The target was a DUF2914 domain-containing protein from Thermoanaerobaculum.

Target sequence: MAKKGLLAVACGVLLATGLWAAEPQATAVVGTGVENRQPQGVGEEFPSQVGALFCFSEVKNYEGTLLHVWFHGEKEVARIELPVKGERFRTWSKKRIPASWTGPWRVEVQTADGKVLAEAKFTVKD

Starting antibody Fv, numbered sequentially along each chain: VH: EVQLVESGGDLVKPGGSLKLSCAASGFTFSSYGMSWVRQTPDKRLEWVATIFPDGSSTYYPDSVKGRFTISRDNAKNTLYLQMSSLKSEDSAMYYCARGDDPDDDIFEYWGQGTLVTVSA VL: DIVMTQSPSSLTVTAGEKVTMSCTSSQSLLDSDTGVNYLTWYQQKPGQPPKVLIYWASNRESGVPDRFTGSGSGTDFTLTISSVQAEDLAVYYCQNSYSKVRTFGGGTKLELK

Predicted starting complex, target first:
Amino acid sequence: MAKKGLLAVACGVLLATGLWAAEPQATAVVGTGVENRQPQGVGEEFPSQVGALFCFSEVKNYEGTLLHVWFHGEKEVARIELPVKGERFRTWSKKRIPASWTGPWRVEVQTADGKVLAEAKFTVKD
Amino acid sequence: EVQLVESGGDLVKPGGSLKLSCAASGFTFSSYGMSWVRQTPDKRLEWVATIFPDGSSTYYPDSVKGRFTISRDNAKNTLYLQMSSLKSEDSAMYYCARGDDPDDDIFEYWGQGTLVTVSA
Amino acid sequence: DIVMTQSPSSLTVTAGEKVTMSCTSSQSLLDSDTGVNYLTWYQQKPGQPPKVLIYWASNRESGVPDRFTGSGSGTDFTLTISSVQAEDLAVYYCQNSYSKVRTFGGGTKLELK
Repeated sequence: MAKKGLLAVACGVLLATGLWAAEPQATAVVGTGVENRQPQGVGEEFPSQVGALFCFSEVKNYEGTLLHVWFHGEKEVARIELPVKGERFRTWSKKRIPASWTGPWRVEVQTADGKVLAEAKFTVKD
Repeated sequence: EVQLVESGGDLVKPGGSLKLSCAASGFTFSSYGMSWVRQTPDKRLEWVATIFPDGSSTYYPDSVKGRFTISRDNAKNTLYLQMSSLKSEDSAMYYCARGDDPDDDIFEYWGQGTLVTVSA
Repeated sequence: DIVMTQSPSSLTVTAGEKVTMSCTSSQSLLDSDTGVNYLTWYQQKPGQPPKVLIYWASNRESGVPDRFTGSGSGTDFTLTISSVQAEDLAVYYCQNSYSKVRTFGGGTKLELK
């Protein structure tokens, strides 16, 4: 009845979350730059003249290859592989943004096998 | 943290052959297209080869087509340039370069270069 | 092949002066689908490999001072340094990043009096 990665269920040998290997988790934010390994200019709307954007992830309980998959509307426009190590890891990818590619965007943060851990949505406007 | 280290430059005679290597680290090598760019003694820059991330396609200018072969070993994180039928005009510093976007060949990262001299 | 032509081949200026150099291409570098001019400017200091300065004709690469301005479209492009500093002494190259056959201009060498 106990689950791995779940904090304690009070019964038998295995309690819920305390002994369970934690599930992979990630965050995703989009900003205009990086300074001291921290995202700068974080937001959800950017001008079409921004030039480039950065997606930042903090990843927990996952080691191996992380993916940042960038979408303009429904079209995948970049797939960036990022090495991730240890219990807690911060990483980012950069995408140069053509000024004419306005409208909705998102970045999916995935494990190597395609499981989506997080998503950052944003809009590029004129 | 991105590092590109070229090796294999040497003095060779006209008509000779030489193989250059570029060791890559600090990024997922198999996700990026890679290129060789050379700088001749008069400081002109010339692109000489590009290979897609999976090695599926290669491109060359006419000046080296048929004489140079770009290749990669993604398991070893290594880019290669096999040069044959070398001419004096092939004398240059050869740089390994990576673009920032797989589909966009802005040469954002360059190695230190390896010197090739073709002389009798 | 797209021929890239830079002028002048060299410039000698006093620190603090405004500098303008040109790059022309034999064919348009403007992609109608993206609206992007695929023109890259590189700076090369002595003993170093080239470094991206301006991408897509007018976008400064991260860390490039705002005294560097790229402009132009189609076939005619300009790099401007609004107030030259000692560390700007370099050779500047433009590059066609539009076609599969990448071509560079001959460079403009910037020197200080």

All structures and effects on binding described here were computed predictions, not measurements.

## Light Tyr55 to Phe

The first mutant changed light Tyr55 to Phe. This framework tyrosine lay against target Gly51 and Arg96 and hydrogen-bonded to the Gly51 backbone. The substitution was a predicted upgrade, and the mutant became the template, the best design so far and the basis for further substitutions.

Phenylalanine kept the packing without the hydrogen bond. Light Asn59 gained contact with target Gly51, while light Thr34 lost its packing against target Trp101. The ring apparently mattered more than the hydroxyl.

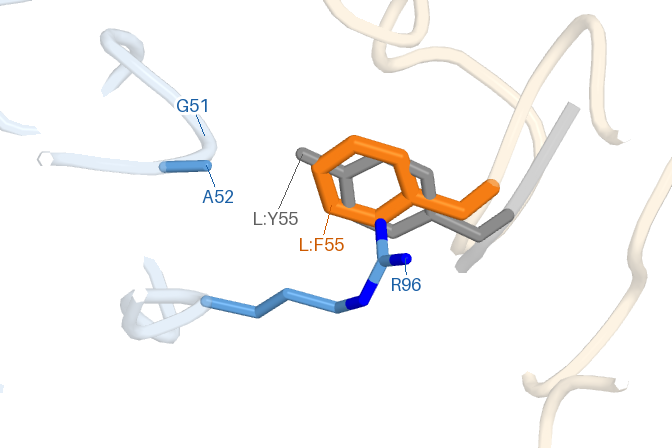
Light Tyr55 (old side chain, gray) to Phe (new, orange), with target Gly51, Ala52 and Arg96 in blue. These views use one predicted model apiece and draw its polar contacts as dashes; the text counts only contacts that most of the models share.

## Light Phe55 to Asn

Light Phe55, resting on target Gly51 and Arg96, was changed to Asn. This greatly weakened predicted binding, and the template stood. No reliable complex emerged, probably because a small amide could not replace the ring's broad surface.

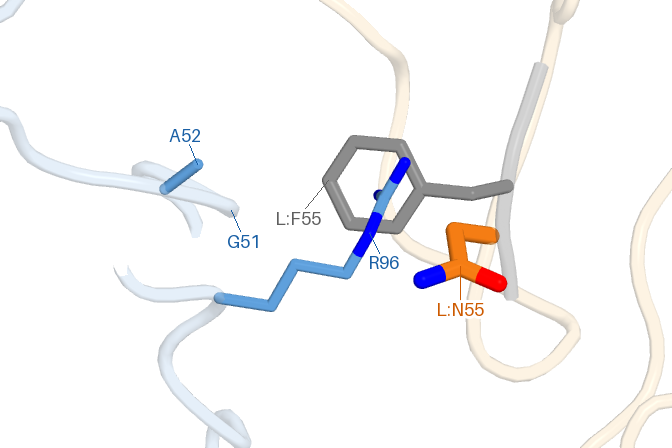
Light Phe55 to Asn, with target Gly51, Ala52 and Arg96.

## Heavy Ser31 to Met and Glu108 to Asp

Heavy Ser31 to Met was paired with heavy Glu108 to Asp. The serine hydrogen-bonded to target Glu81, and the glutamate formed salt bridges with target Lys94 and Arg96. Relative to the template, the pair was predicted to be highly detrimental and was dropped.

The binder could not be placed with confidence. Methionine lacks the hydroxyl and aspartate has a shorter reach, so either could have been responsible.

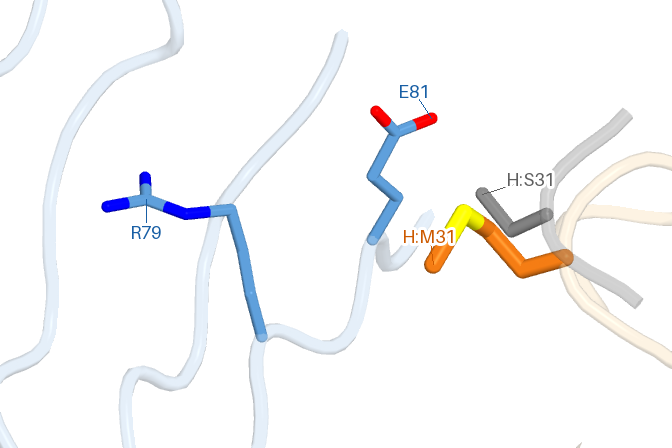
Heavy Ser31 to Met, with target Arg79 and Glu81.

## Heavy Ser31 to Asn and Tyr32 to Ser

This mutant combined heavy Ser31 to Asn with heavy Tyr32 to Ser. Ser31 hydrogen-bonded to target Glu81, while Tyr32 only grazed target Ile80. The pair was a predicted downgrade and was not kept.

Asn31 preserved the hydrogen bond, and Ser32 made no lasting target contact. Losing the ring may have left CDR-H1 less supported, but the substitutions were not tested separately.

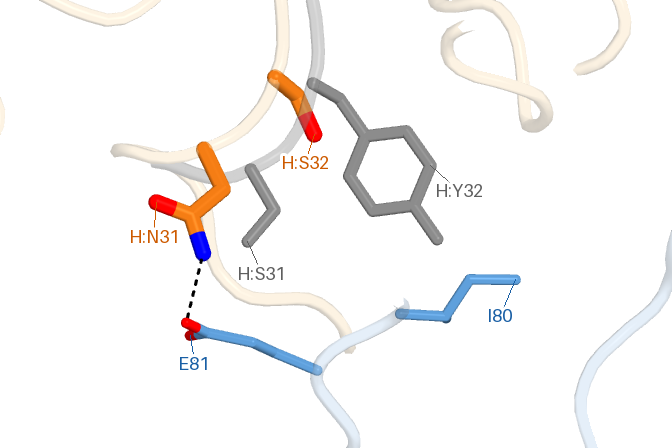
Heavy Ser31 to Asn and Tyr32 to Ser, with target Ile80 and Glu81.

## Light Trp56 to Asp

Light Trp56 in CDR-L2, which covered target Arg96, Ile97 and Pro98, was changed to Asp. Modelled binding weakened sharply, so tryptophan stayed. No dependable binding arrangement was found. A small carboxylate was presumably a poor match for this largely nonpolar patch, despite the nearby arginine.

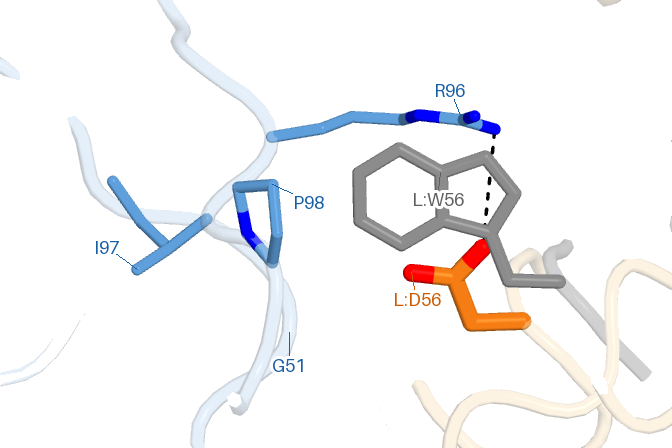
Light Trp56 to Asp, with target Gly51, Arg96, Ile97 and Pro98.

## Heavy Glu108 to Met and light Phe55 to Glu

Heavy Glu108, salt-bridged to target Lys94 and Arg96, became Met, while light Phe55, against target Gly51 and Arg96, became Glu. The combination was expected to be severely detrimental and was discarded.

The complex was too uncertain to interpret. Removing the heavy-chain charge, losing the light-chain ring, or both could have explained the result.

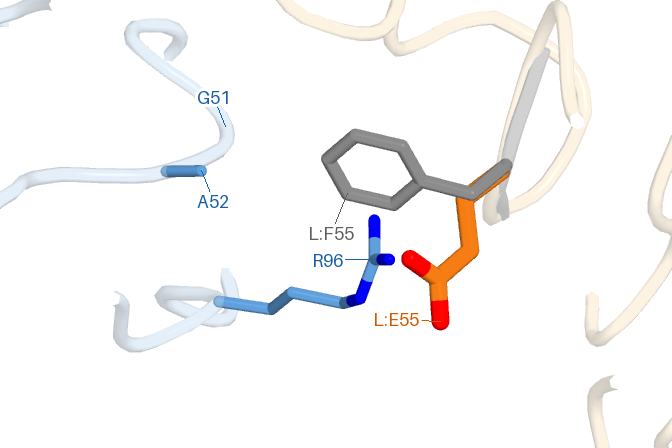
Light Phe55 to Glu, overlaid on the template's pose, with target Gly51, Ala52 and Arg96.

## Heavy Thr28 to Ile and light Asp33 to Glu

Heavy Thr28 to Ile accompanied light Asp33 to Glu. The threonine touched target Glu81 and hydrogen-bonded to its backbone, whereas the aspartate had no regular target contact. The pair was a predicted upgrade and became the template.

Ile28 gave up the hydrogen bond but lay along target Glu81, Leu82 and Pro83, while light Glu33 remained unengaged. Broader nonpolar packing was a plausible explanation, although neither substitution was tested alone.

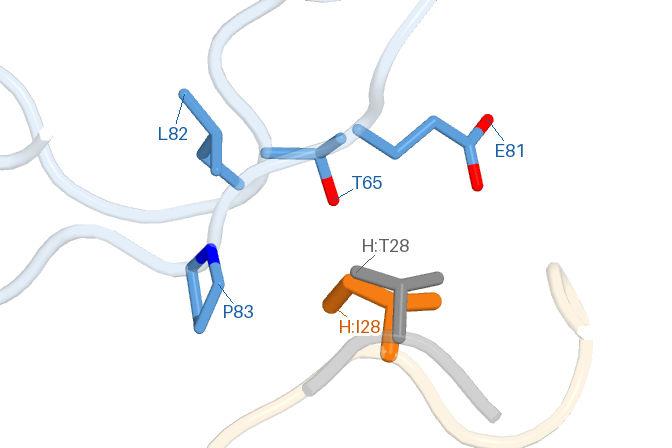
Heavy Thr28 to Ile, with target Thr65, Glu81, Leu82 and Pro83.

## Light Phe55 to Tyr

Light Phe55, still against target Gly51 and Arg96, was returned to Tyr. This weakened predicted binding, and phenylalanine was retained.

Tyrosine regained the hydrogen bond to the Gly51 backbone but packed only on Arg96. Light Asn59 lost contact with target Gly51, as did light Ser62 with target Phe54. Accommodating the hydroxyl seemed to cost more in surrounding fit than its bond repaid.

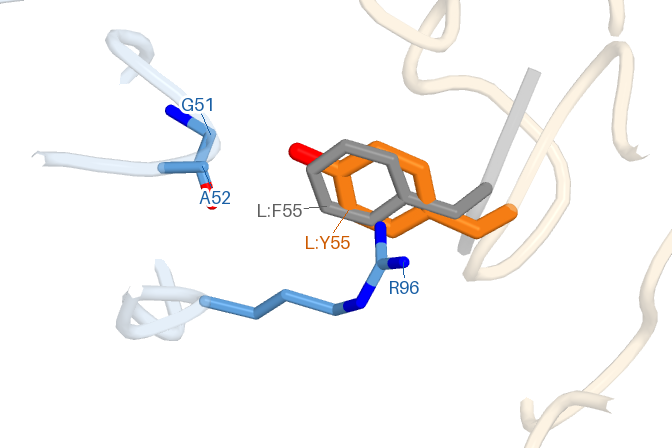
Light Phe55 to Tyr, with target Gly51, Ala52 and Arg96.

## Light Phe55 to Asp

The same ring on target Gly51 and Arg96 was replaced by changing light Phe55 to Asp. Compared with the template, this was predicted to be highly detrimental and was set aside. As with asparagine, no credible complex formed in the model, suggesting that a charge complementary to Arg96 could not replace aromatic packing.

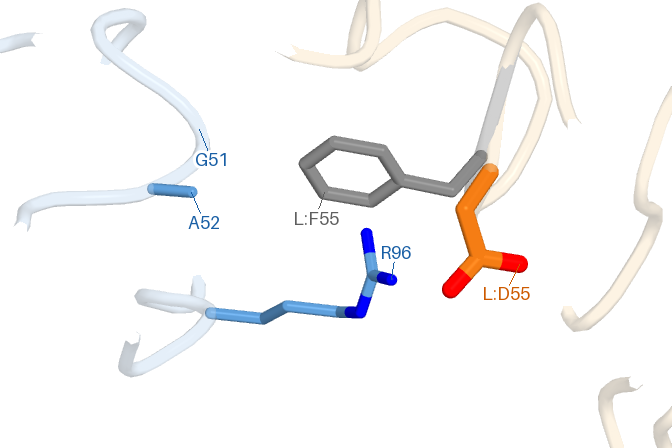
Light Phe55 to Asp, overlaid on the template's pose, with target Gly51, Ala52 and Arg96.

## Heavy Asp101 to Glu

Heavy Asp101 in CDR-H3, which had no persistent target contact, was lengthened to Glu. The substitution was roughly neutral for predicted binding and was not adopted.

Glutamate packed against target Lys95, formed a salt bridge with it and hydrogen-bonded to the target Arg96 backbone. Heavy Pro102 also met target Ile80. These contacts did not explain the lack of gain.

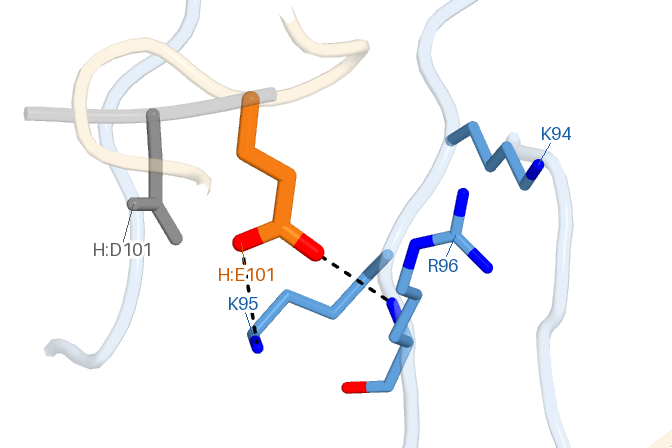
Heavy Asp101 to Glu, with target Lys94, Lys95 and Arg96.

## Heavy Met34 to Leu

Heavy Met34 in CDR-H1, which did not engage the target, was changed to Leu. This left modelled binding about the same, and the template was kept. Leucine made no steady contact either, consistent with a conservative exchange away from the interface.

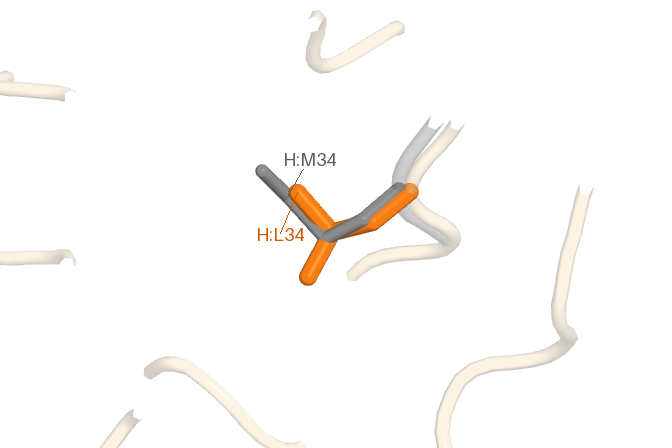
Heavy Met34 to Leu, with no target residue near enough to draw.

## Light Phe55 to Thr and Trp56 to Asp

Light Phe55 to Thr was combined with light Trp56 to Asp. Together the original rings covered target Gly51, Arg96, Ile97 and Pro98. The pair was expected to be strongly detrimental and went no further.

The binder's placement was unreliable. Asp56 alone had already had that effect, so the mutant revealed little about threonine.

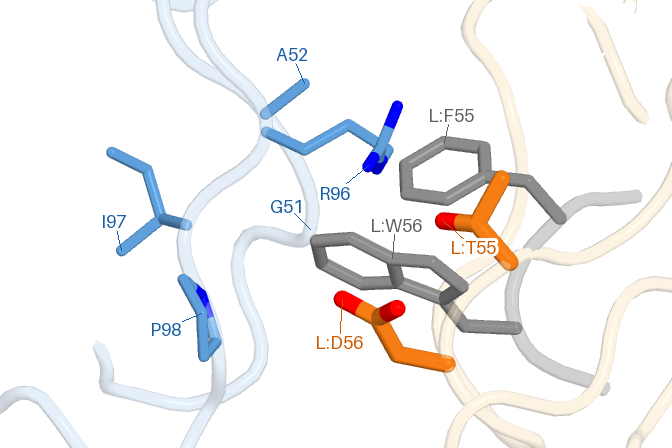
Light Phe55 to Thr and Trp56 to Asp, with target Gly51, Ala52, Arg96, Ile97 and Pro98.

## Heavy Asp100 to Asn and Asp101 to Glu

Heavy Asp100, salt-bridged to target Arg96, became Asn, and the unengaged heavy Asp101 became Glu. This was a predicted upgrade, and both substitutions entered the template.

Asn100 packed against target Lys94 and hydrogen-bonded to its backbone, while Glu101 lay against target Lys95 in a salt bridge. Since Glu101 alone had been neutral, Asn100 appeared to make the difference, at least beside Glu101. Its amide can donate a hydrogen bond, unlike a carboxylate, and may have eased crowding of negative charge in the loop.

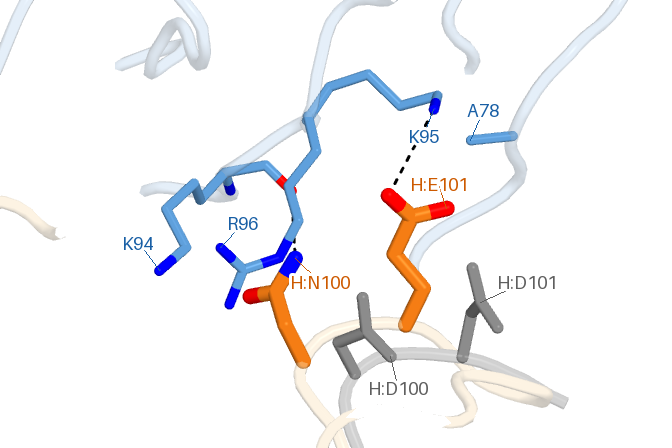
Heavy Asp100 to Asn and Asp101 to Glu, with target Ala78, Lys94, Lys95 and Arg96.

## Heavy Phe27 to Tyr and Tyr32 to Phe

Heavy Phe27 to Tyr was paired with heavy Tyr32 to Phe. Phe27 brushed target Pro83, and Tyr32 lightly touched target Ile80 and Glu81. Predicted binding was essentially unchanged, and neither was carried forward.

Tyr27 still skimmed Pro83, Phe32 had no stable target contact, and heavy Glu101 gained a hydrogen bond to the target Arg96 backbone. Hydroxyls on these peripheral rings seemed to matter little.

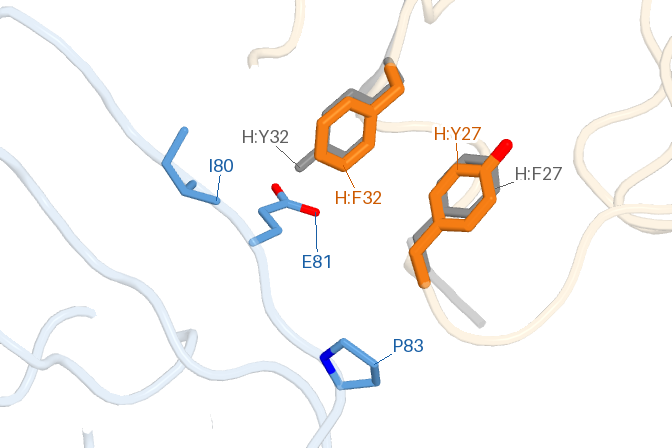
Heavy Phe27 to Tyr and Tyr32 to Phe, with target Ile80, Glu81 and Pro83.

## Light Trp56 to Val

Light Trp56, spanning target Arg96, Ile97 and Pro98, was changed to Val. Relative to the template, this was predicted to be very detrimental, and tryptophan remained.

Valine reached only Pro98, and the binder shifted. Light Phe55 gained packing on target Ile97 and light Asn59 hydrogen-bonded to that residue's backbone, but Asn59 left target Gly51 and light Val36 left Pro98. Taken with the aspartate result, this suggested that the site needed a large, flat surface as well as nonpolar character.

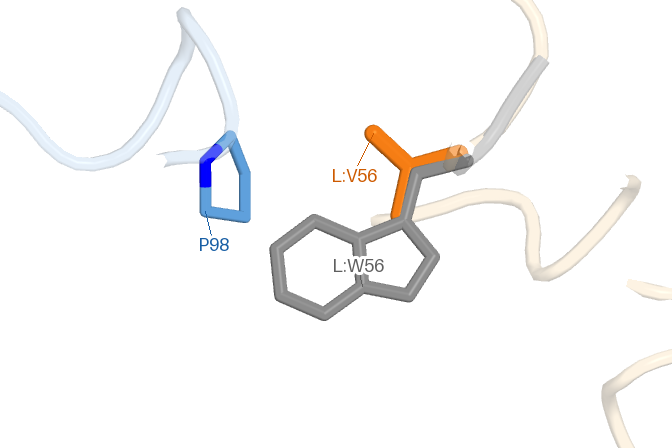
Light Trp56 to Val, with the template overlaid on the mutant's pose and target Pro98 drawn.

## Heavy Ile28 to Tyr and Ser31 to Trp

Heavy Ile28, along target Glu81, Leu82 and Pro83, became Tyr, while heavy Ser31, now packed against Glu81, became Trp. The pair was a large predicted downgrade and was not retained.

Tyr28 hydrogen-bonded to target Thr65 and touched Thr65, Glu81 and Pro83, but lost Leu82. Trp31 lay against target Arg79 and Glu81 and hydrogen-bonded to the Arg79 backbone. These contacts did not readily explain the loss, though the combined bulk may have fitted poorly.

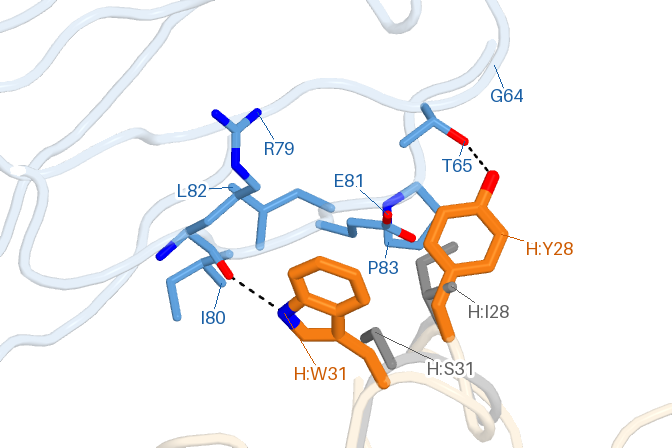
Heavy Ile28 to Tyr and Ser31 to Trp, with target Gly64, Thr65, Arg79, Ile80, Glu81, Leu82 and Pro83.

## Heavy Met34 to Leu and light Gly35 to Lys

Heavy Met34 to Leu was combined with light Gly35 to Lys. Neither original residue held a target contact. The pair left expected binding much as it was, and the template stood. Neither replacement engaged the target, which probably accounted for the indifference.

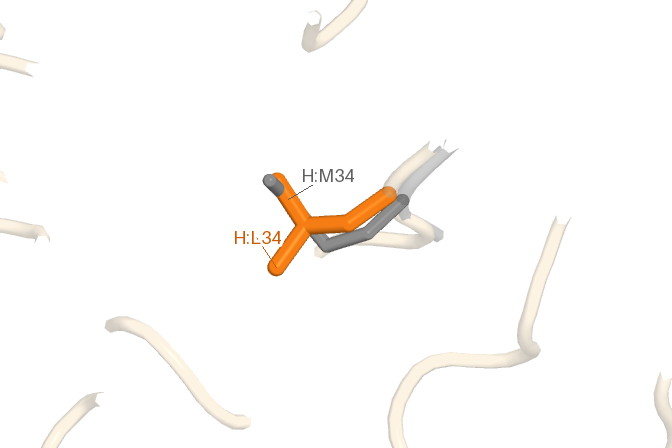
Heavy Met34 to Leu, with no target residue within drawing range.

## What the predictions favored

The best design carried heavy Thr28 to Ile, Asp100 to Asn and Asp101 to Glu, with light Asp33 to Glu and Tyr55 to Phe. Its predicted binding was far better than the starting antibody's, and its interface was modelled with confidence.

Final sequence: VH: EVQLVESGGDLVKPGGSLKLSCAASGFIFSSYGMSWVRQTPDKRLEWVATIFPDGSSTYYPDSVKGRFTISRDNAKNTLYLQMSSLKSEDSAMYYCARGNEPDDDIFEYWGQGTLVTVSA VL: DIVMTQSPSSLTVTAGEKVTMSCTSSQSLLDSETGVNYLTWYQQKPGQPPKVLIFWASNRESGVPDRFTGSGSGTDFTLTISSVQAEDLAVYYCQNSYSKVRTFGGGTKLELK

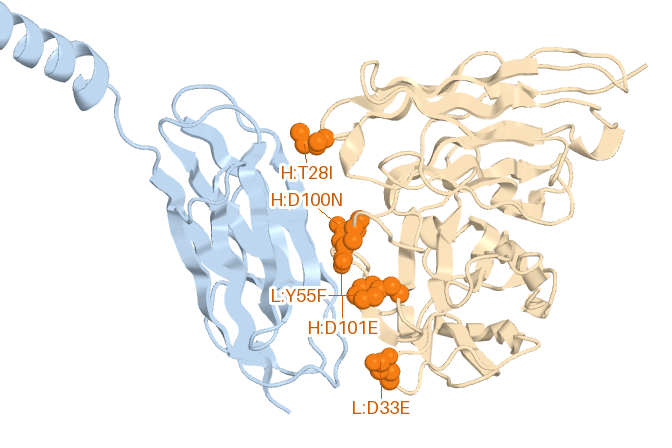
The final complex, with the target pale blue, the binder pale orange and side chains differing from the start as orange spheres.

The predictions favored large aromatic side chains over target Gly51 and Arg96 to Pro98: Phe, in preference to Tyr, at light 55, and Trp at light 56. Light Thr34, Val36 and Asn59 bordered this patch, and heavy Ile106 also packed on Arg96.

The target's basic stretch, Lys94 to Arg96, was met by glutamates at heavy 101, heavy 108 and light 61, with a neutral amide preferred at heavy 100 alongside Glu101. Along target Glu81 to Pro83, the best design used aliphatic Ile at heavy 28 and small Ser at heavy 31.

The predictions argued most clearly against small or charged replacements for the light-chain rings. Altering heavy Glu108 or enlarging heavy 28 and 31 also fared badly, though only in paired substitutions. An added hydrogen bond or salt bridge did not by itself ensure better predicted binding.